# An antibody Fv against a DUF5615 protein from Leptonema illini

The surface considered here, on the DUF5615 domain-containing protein of Leptonema illini, consists of helices and adjoining loops bearing acidic, basic and hydrophobic side chains. Every complex was modelled, and every binding outcome is a prediction rather than a measurement.

Target sequence, possibly a single domain: MKLLLDSCIGRSAVHYLRSKGLEVVWAVEWGRDPGDKEMLRYAFENDAVLVTLDKDFGELAIVYGVLHAGIIRLTGIKSSEQGPFCKRILEKHPVDLKNRAIITASPDRIRIRLPED

Starting Fv: VH: QVQLVQSGAEVKKPGESLKISCKGSGYTVTSQSFGWVRQKPGKGLEWVGIISASNSQKRYSPSFQGLVTFSADKSSSTAYLQWSSLQASDTAIYYCARRSPPPFQSDLDVWGQGTTVTVSS VL: QSVLTQPPSASGTPGQRVTISCSGGSSEIADEDVNWYQQLPATAPKLLIYNNNERPSGVSDRFSGSKSGTSASLAISGLQSVDEADYFCAAYLFLTNQVLFGGGTKLTVL

Residues are numbered sequentially along each chain, not by an antibody scheme. Each mutant was compared with the working design, the best obtained up to that point.

## 1. Light-chain Asp31Ile

This CDR-L1 change was predicted to be affinity-neutral. Neither the starting Fv nor the mutant could be placed reliably on the target, so exchanging an acid for a hydrophobe had no interpretable effect on contacts.

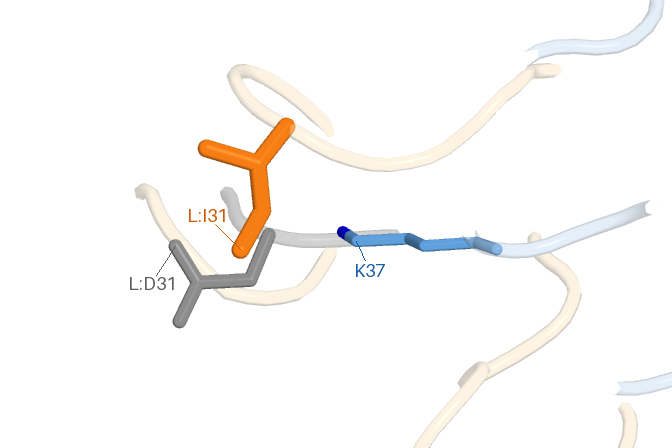
Light-chain Asp31Ile near target Lys37, with the old side chain gray, the new orange and the target blue. Only one of the repeated predictions is pictured each time, with dashes for its possible hydrogen bonds; the text follows the consensus of the predictions, so the two can differ.

## 2. Heavy-chain Arg99Lys

With lysine at this CDR-H3 position, binding was expected to be weaker. The charge was conserved, suggesting that arginine's reach or guanidinium group mattered, although neither model was dependable.

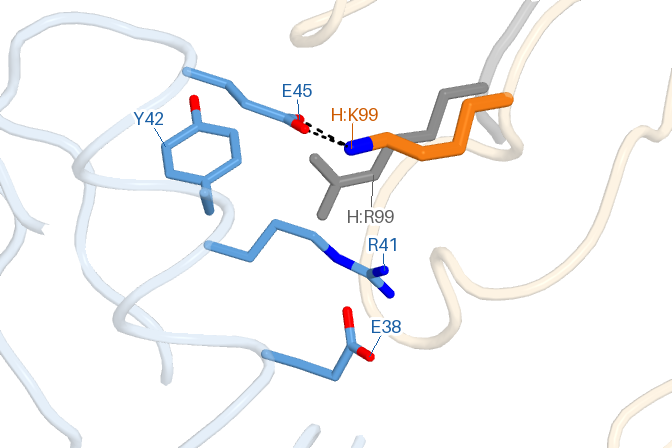
Heavy-chain Arg99Lys with target Glu38, Arg41, Tyr42 and Glu45.

## 3. Heavy-chain Arg59Lys

Arg59Lys, in CDR-H2, yielded a looser predicted binder. Lysine offers fewer hydrogen-bond donors, but with the docking uncertain, no particular bond could be blamed.

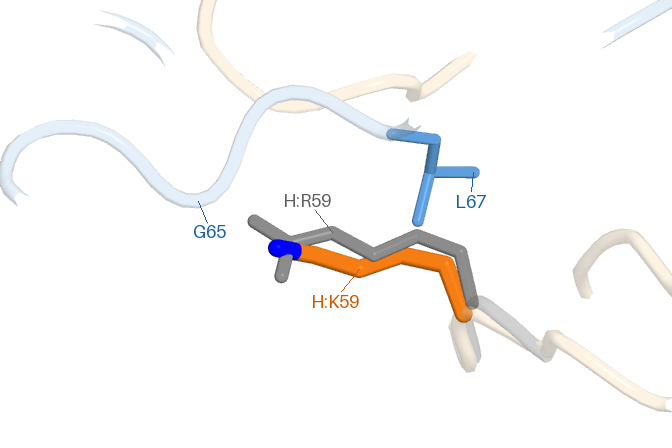
Heavy-chain Arg59Lys near target Gly65 and Leu67, with the old binder laid onto the new pose.

## 4. Heavy-chain Ser31Gly

This CDR-H1 change was classed as affinity-reducing in the predictions. Glycine may have made the loop too flexible, though no trustworthy complex supported that inference.

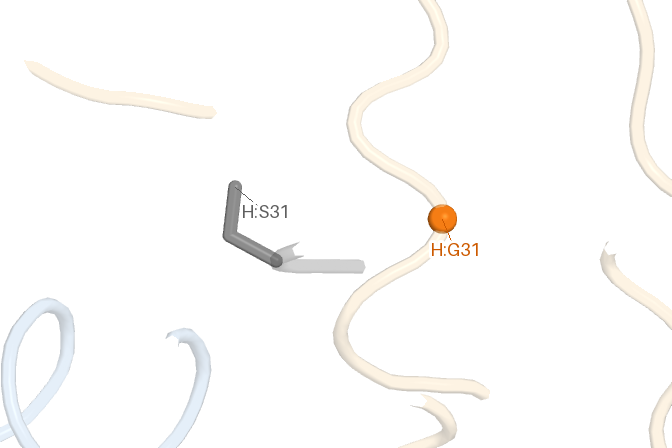
Heavy-chain Ser31Gly, with the old binder laid onto the new pose and no target residue close enough to draw.

## 5. Light-chain Phe94Glu

The Phe94Glu mutant was expected to bind more weakly than the working design. A carboxylate in CDR-L3 might have forfeited hydrophobic contact available to the ring, but both orientations remained unresolved.

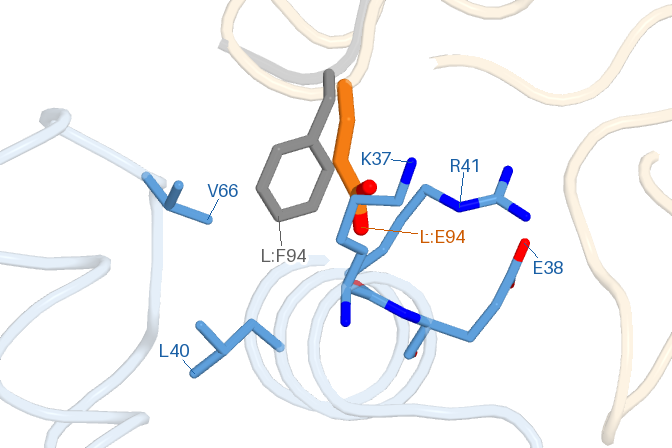
Light-chain Phe94Glu with target Lys37, Leu40, Arg41 and Val66.

## 6. Heavy-chain Ser31Arg

Arginine at position 31 gave a looser binder in the modelling. The long, cationic side chain established no reliable binding mode, leaving the loss unexplained.

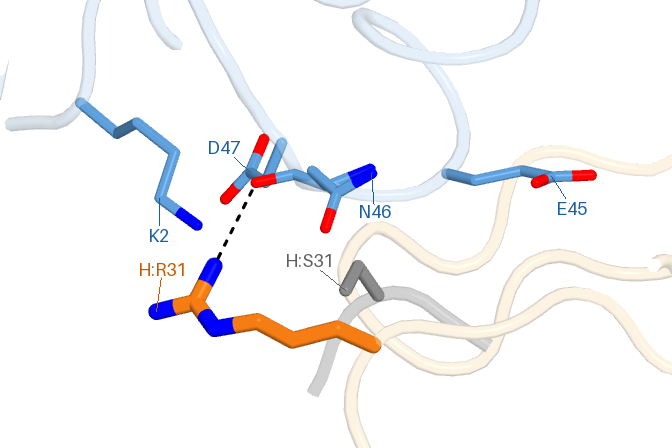
Heavy-chain Ser31Arg near target Glu45, Asn46 and Asp47, with the old binder laid onto the new pose.

## 7. Heavy-chain Ser31Asn

Ser31Asn was computed to reduce affinity, again without a credible complex. Since smaller, charged and neutral polar replacements all fared worse, serine may have suited the local shape of CDR-H1.

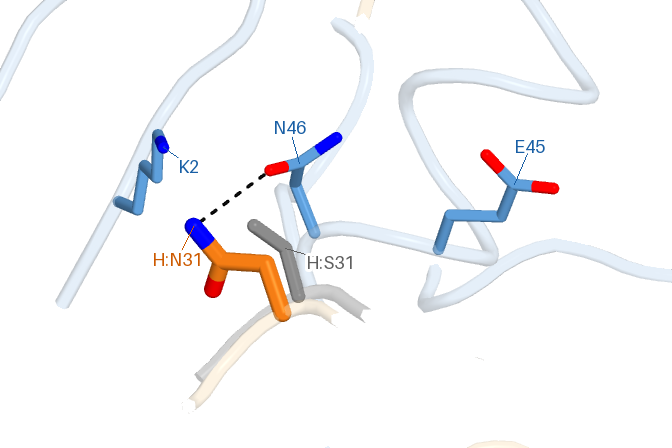
Heavy-chain Ser31Asn near target Lys2, Glu45 and Asn46, with the old binder laid onto the new pose.

## 8. Heavy-chain Gln105Arg

For this CDR-H3 mutant, stronger binding was expected, and it became the working design. The previously unplaced Fv now docked with some confidence, with Arg105 grazing target Glu38 and Arg41. Attraction to the glutamate may have helped, but such marginal contact explained the gain only in part.

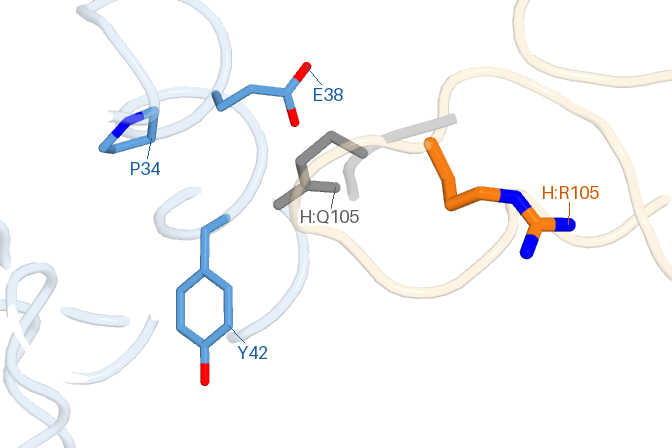
Heavy-chain Gln105Arg with target Pro34, Glu38 and Tyr42.

## 9. Heavy-chain Ser54Thr

Ser54Thr, in CDR-H2, produced a far looser predicted binder. Serine had lightly brushed target Asp47, whereas with threonine the Fv no longer docked reliably. The added methyl group may have crowded this edge of the interface or distorted the loop.

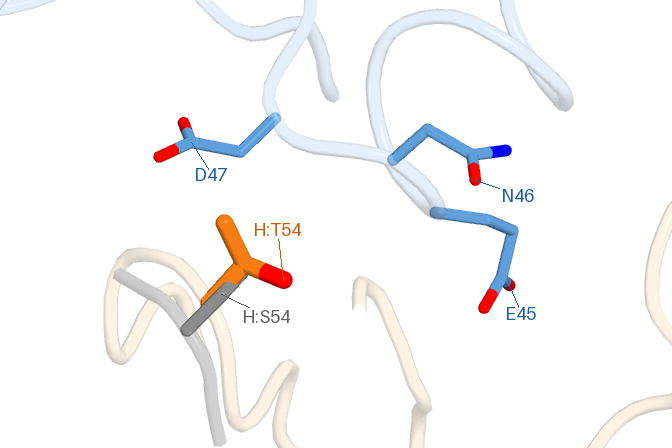
Heavy-chain Ser54Thr near target Glu45, Asn46 and Asp47, with the mutant laid onto the earlier design's pose.

## 10. Heavy-chain Gln57Leu

The prediction for this CDR-H2 change was affinity-neutral, and it was not retained. Leucine preserved glutamine's packing against target Phe44 and Arg100 but could not hydrogen-bond to the His68 backbone.

Elsewhere, heavy-chain Ser33 and Ser54 gained contact with target Glu45, and heavy-chain Asn55 with target Asp47, while heavy-chain Pro102 lost its packing against target Arg41. These shifts may have cancelled out.

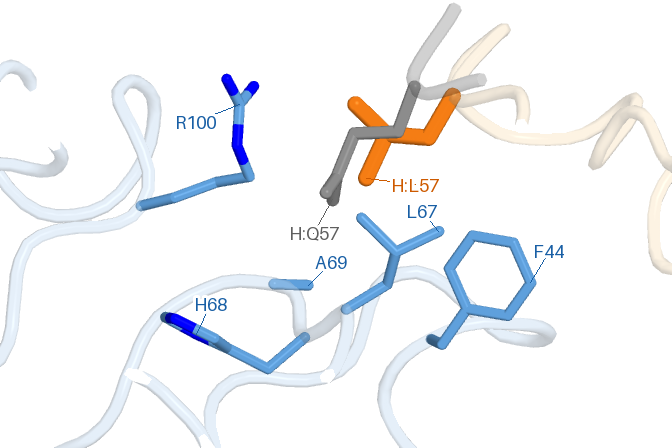
Heavy-chain Gln57Leu with target Phe44, His68 and Arg100.

## 11. Heavy-chain Pro102Glu

Binding was expected to strengthen with this CDR-H3 change, which was carried forward. Proline had rested against target Arg41, Tyr42 and Glu45; glutamate instead hydrogen-bonded to Arg41 through its own backbone. New hydrogen bonds also joined the heavy-chain Ser100 backbone to target Arg41, the Pro101 backbone to target Asn46, and heavy-chain Ser54 to target Asp47.

Target Arg41 meanwhile lost its salt bridge with light-chain Glu32 and its packing with light-chain Tyr92. Since Glu102 formed no salt bridge, the benefit may have come from releasing proline's constraint and letting the loop backbone engage the helix.

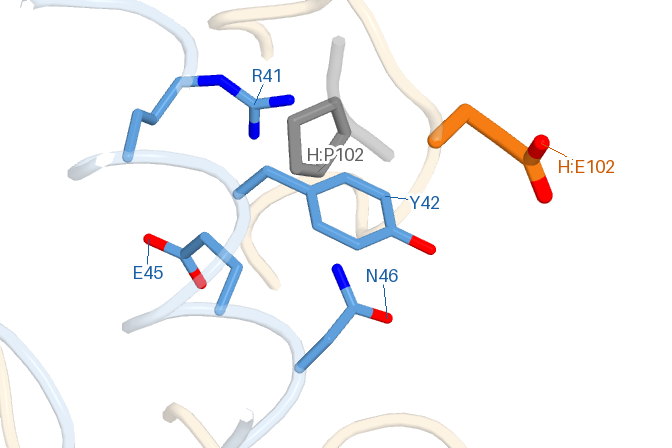
Heavy-chain Pro102Glu with target Arg41, Tyr42, Glu45 and Asn46.

## 12. Heavy-chain Ser52Gln

Ser52Gln, in CDR-H2, yielded a predicted binder equivalent to the working design and was set aside. Glutamine kept serine's contact with target Phe44 and added hydrogen bonds to the Phe44 and Glu45 backbone. Heavy-chain framework Lys74, however, approached target Lys98, and repulsion may have offset any benefit.

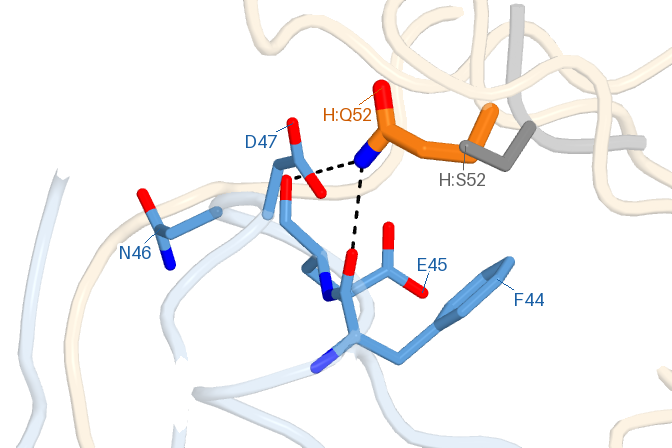
Heavy-chain Ser52Gln with target Phe44 and Glu45.

## 13. Light-chain Asn97His

This CDR-L3 change was affinity-neutral by prediction and was not adopted. Both residues lay against target Leu67, and histidine also hydrogen-bonded to its backbone. That bond perhaps only repaid the cost of displacing water.

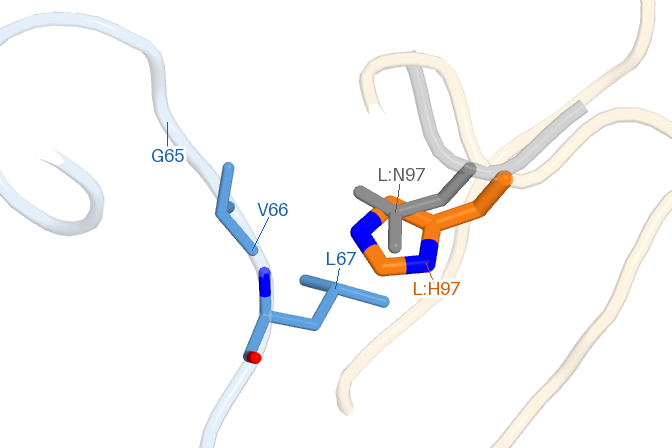
Light-chain Asn97His with target Gly65, Val66 and Leu67.

## 14. Heavy-chain Ser52Thr

For Ser52Thr, weaker binding was expected. Threonine met target Phe44 just as serine had, so the contacts did not explain the loss. Because the larger glutamine was tolerated, branching next to the backbone was a likelier cause than size.

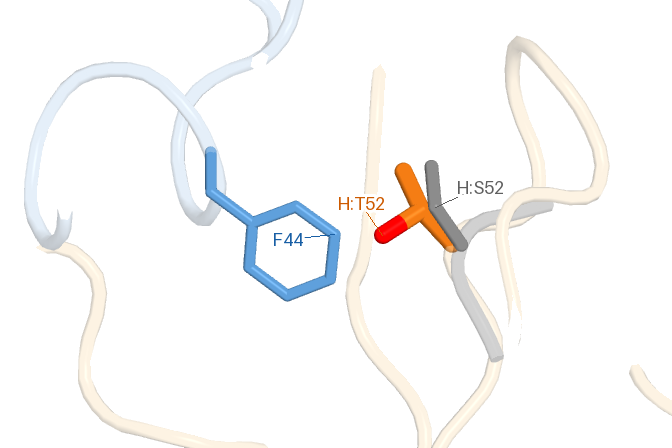
Heavy-chain Ser52Thr beside target Phe44.

## 15. Heavy-chain Pro103Lys

Lysine at this CDR-H3 position gave a comparable modelled binder, and proline was kept. Both lay against target Trp30 and Tyr42, lysine's methylene groups presumably standing in for the proline ring. Heavy-chain Lys74 again drew near the like-charged target Lys98.

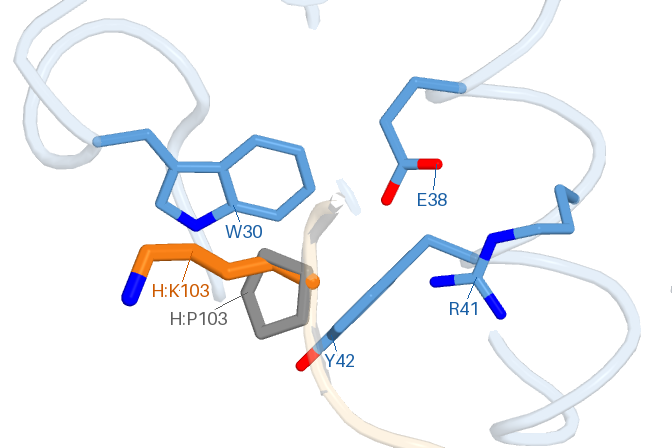
Heavy-chain Pro103Lys with target Trp30 and Tyr42.

## 16. Heavy-chain Ser33Arg

This CDR-H1 change was predicted to enhance affinity and entered the working design. Serine had hydrogen-bonded to target Glu45. Arginine extended across target Phe44, Glu45 and Asp47, hydrogen-bonding to the Phe44 backbone and forming a salt bridge with Asp47. A long cation plausibly complemented this acidic patch well enough to outweigh the packing lost between heavy-chain Ser54 and target Asp47.

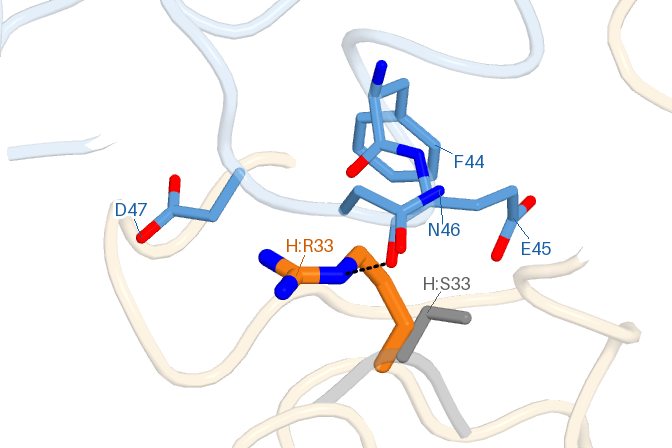
Heavy-chain Ser33Arg with target Phe44, Glu45 and Asp47.

## 17. Heavy-chain Pro101Asn

Binding of this CDR-H3 mutant was expected to match the working design, which stayed unchanged. Asparagine preserved proline's backbone hydrogen bond to target Asn46, added a side-chain bond to it, and nestled against Glu45 and Asn46. Lost rigidity may have balanced these gains.

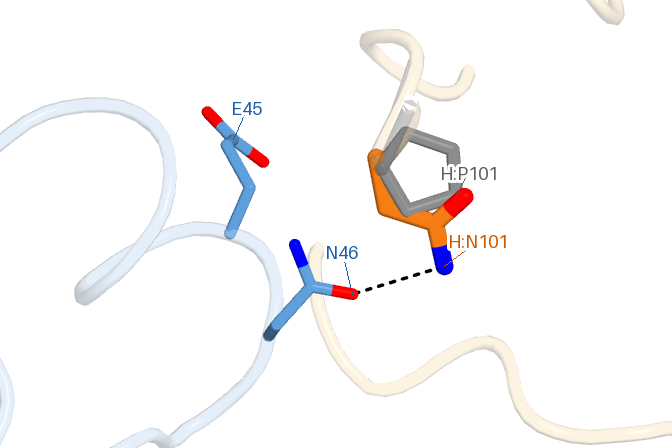
Heavy-chain Pro101Asn with target Glu45 and Asn46.

## The resulting design and what the target favors

The best design combined heavy-chain Gln105Arg, Pro102Glu and Ser33Arg. Its predicted binding far exceeded that of the starting Fv, although the interface was modelled with only moderate confidence.

Final Fv: VH: QVQLVQSGAEVKKPGESLKISCKGSGYTVTSQRFGWVRQKPGKGLEWVGIISASNSQKRYSPSFQGLVTFSADKSSSTAYLQWSSLQASDTAIYYCARRSPEPFRSDLDVWGQGTTVTVSS VL: QSVLTQPPSASGTPGQRVTISCSGGSSEIADEDVNWYQQLPATAPKLLIYNNNERPSGVSDRFSGSKSGTSASLAISGLQSVDEADYFCAAYLFLTNQVLFGGGTKLTVL

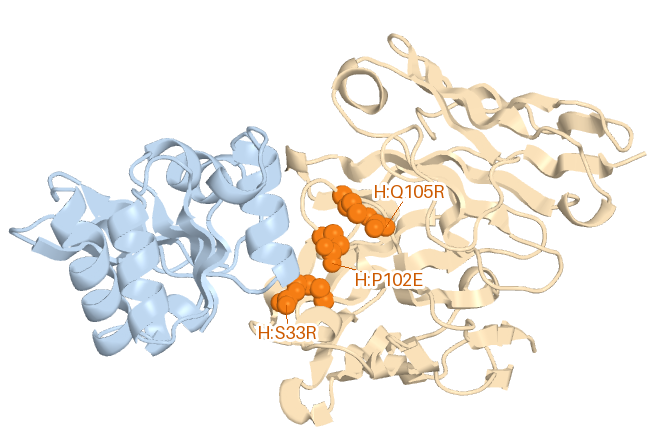
The final complex, with the target pale blue, the binder pale orange and side chains differing from the start as orange spheres.

The predictions favored long cations at the target's acidic patch, where heavy-chain Arg33 paired with Asp47 and heavy-chain Arg99 with Glu45. They also favored arginine at heavy-chain 105 and glutamate over proline at 102, in a CDR-H3 whose backbone hydrogen-bonded to target Glu38, Arg41 and Asn46.

Nonpolar contact surrounded this network. Heavy-chain Pro103 covered target Trp30 and Tyr42, while heavy-chain Phe104, never varied, lay against target Trp30, Arg32, Pro34 and Glu38. Light-chain Phe94 met target Lys37, Leu40 and Val66, and light-chain Glu32 paired with that lysine. Heavy-chain Arg59 contacted target Leu67 and hydrogen-bonded to the Gly65 backbone.

The predictions disfavored threonine at heavy-chain 52 and especially 54, where serine hydrogen-bonded to target Asp47. On less certain structural evidence, they also disfavored lysine at heavy-chain 59 or 99, replacing heavy-chain Ser31, and glutamate at light-chain 94. Heavy-chain 57, 101 and 103 and light-chain 31 and 97 tolerated the alternatives tried, but additional hydrogen bonds did not by themselves improve predicted binding.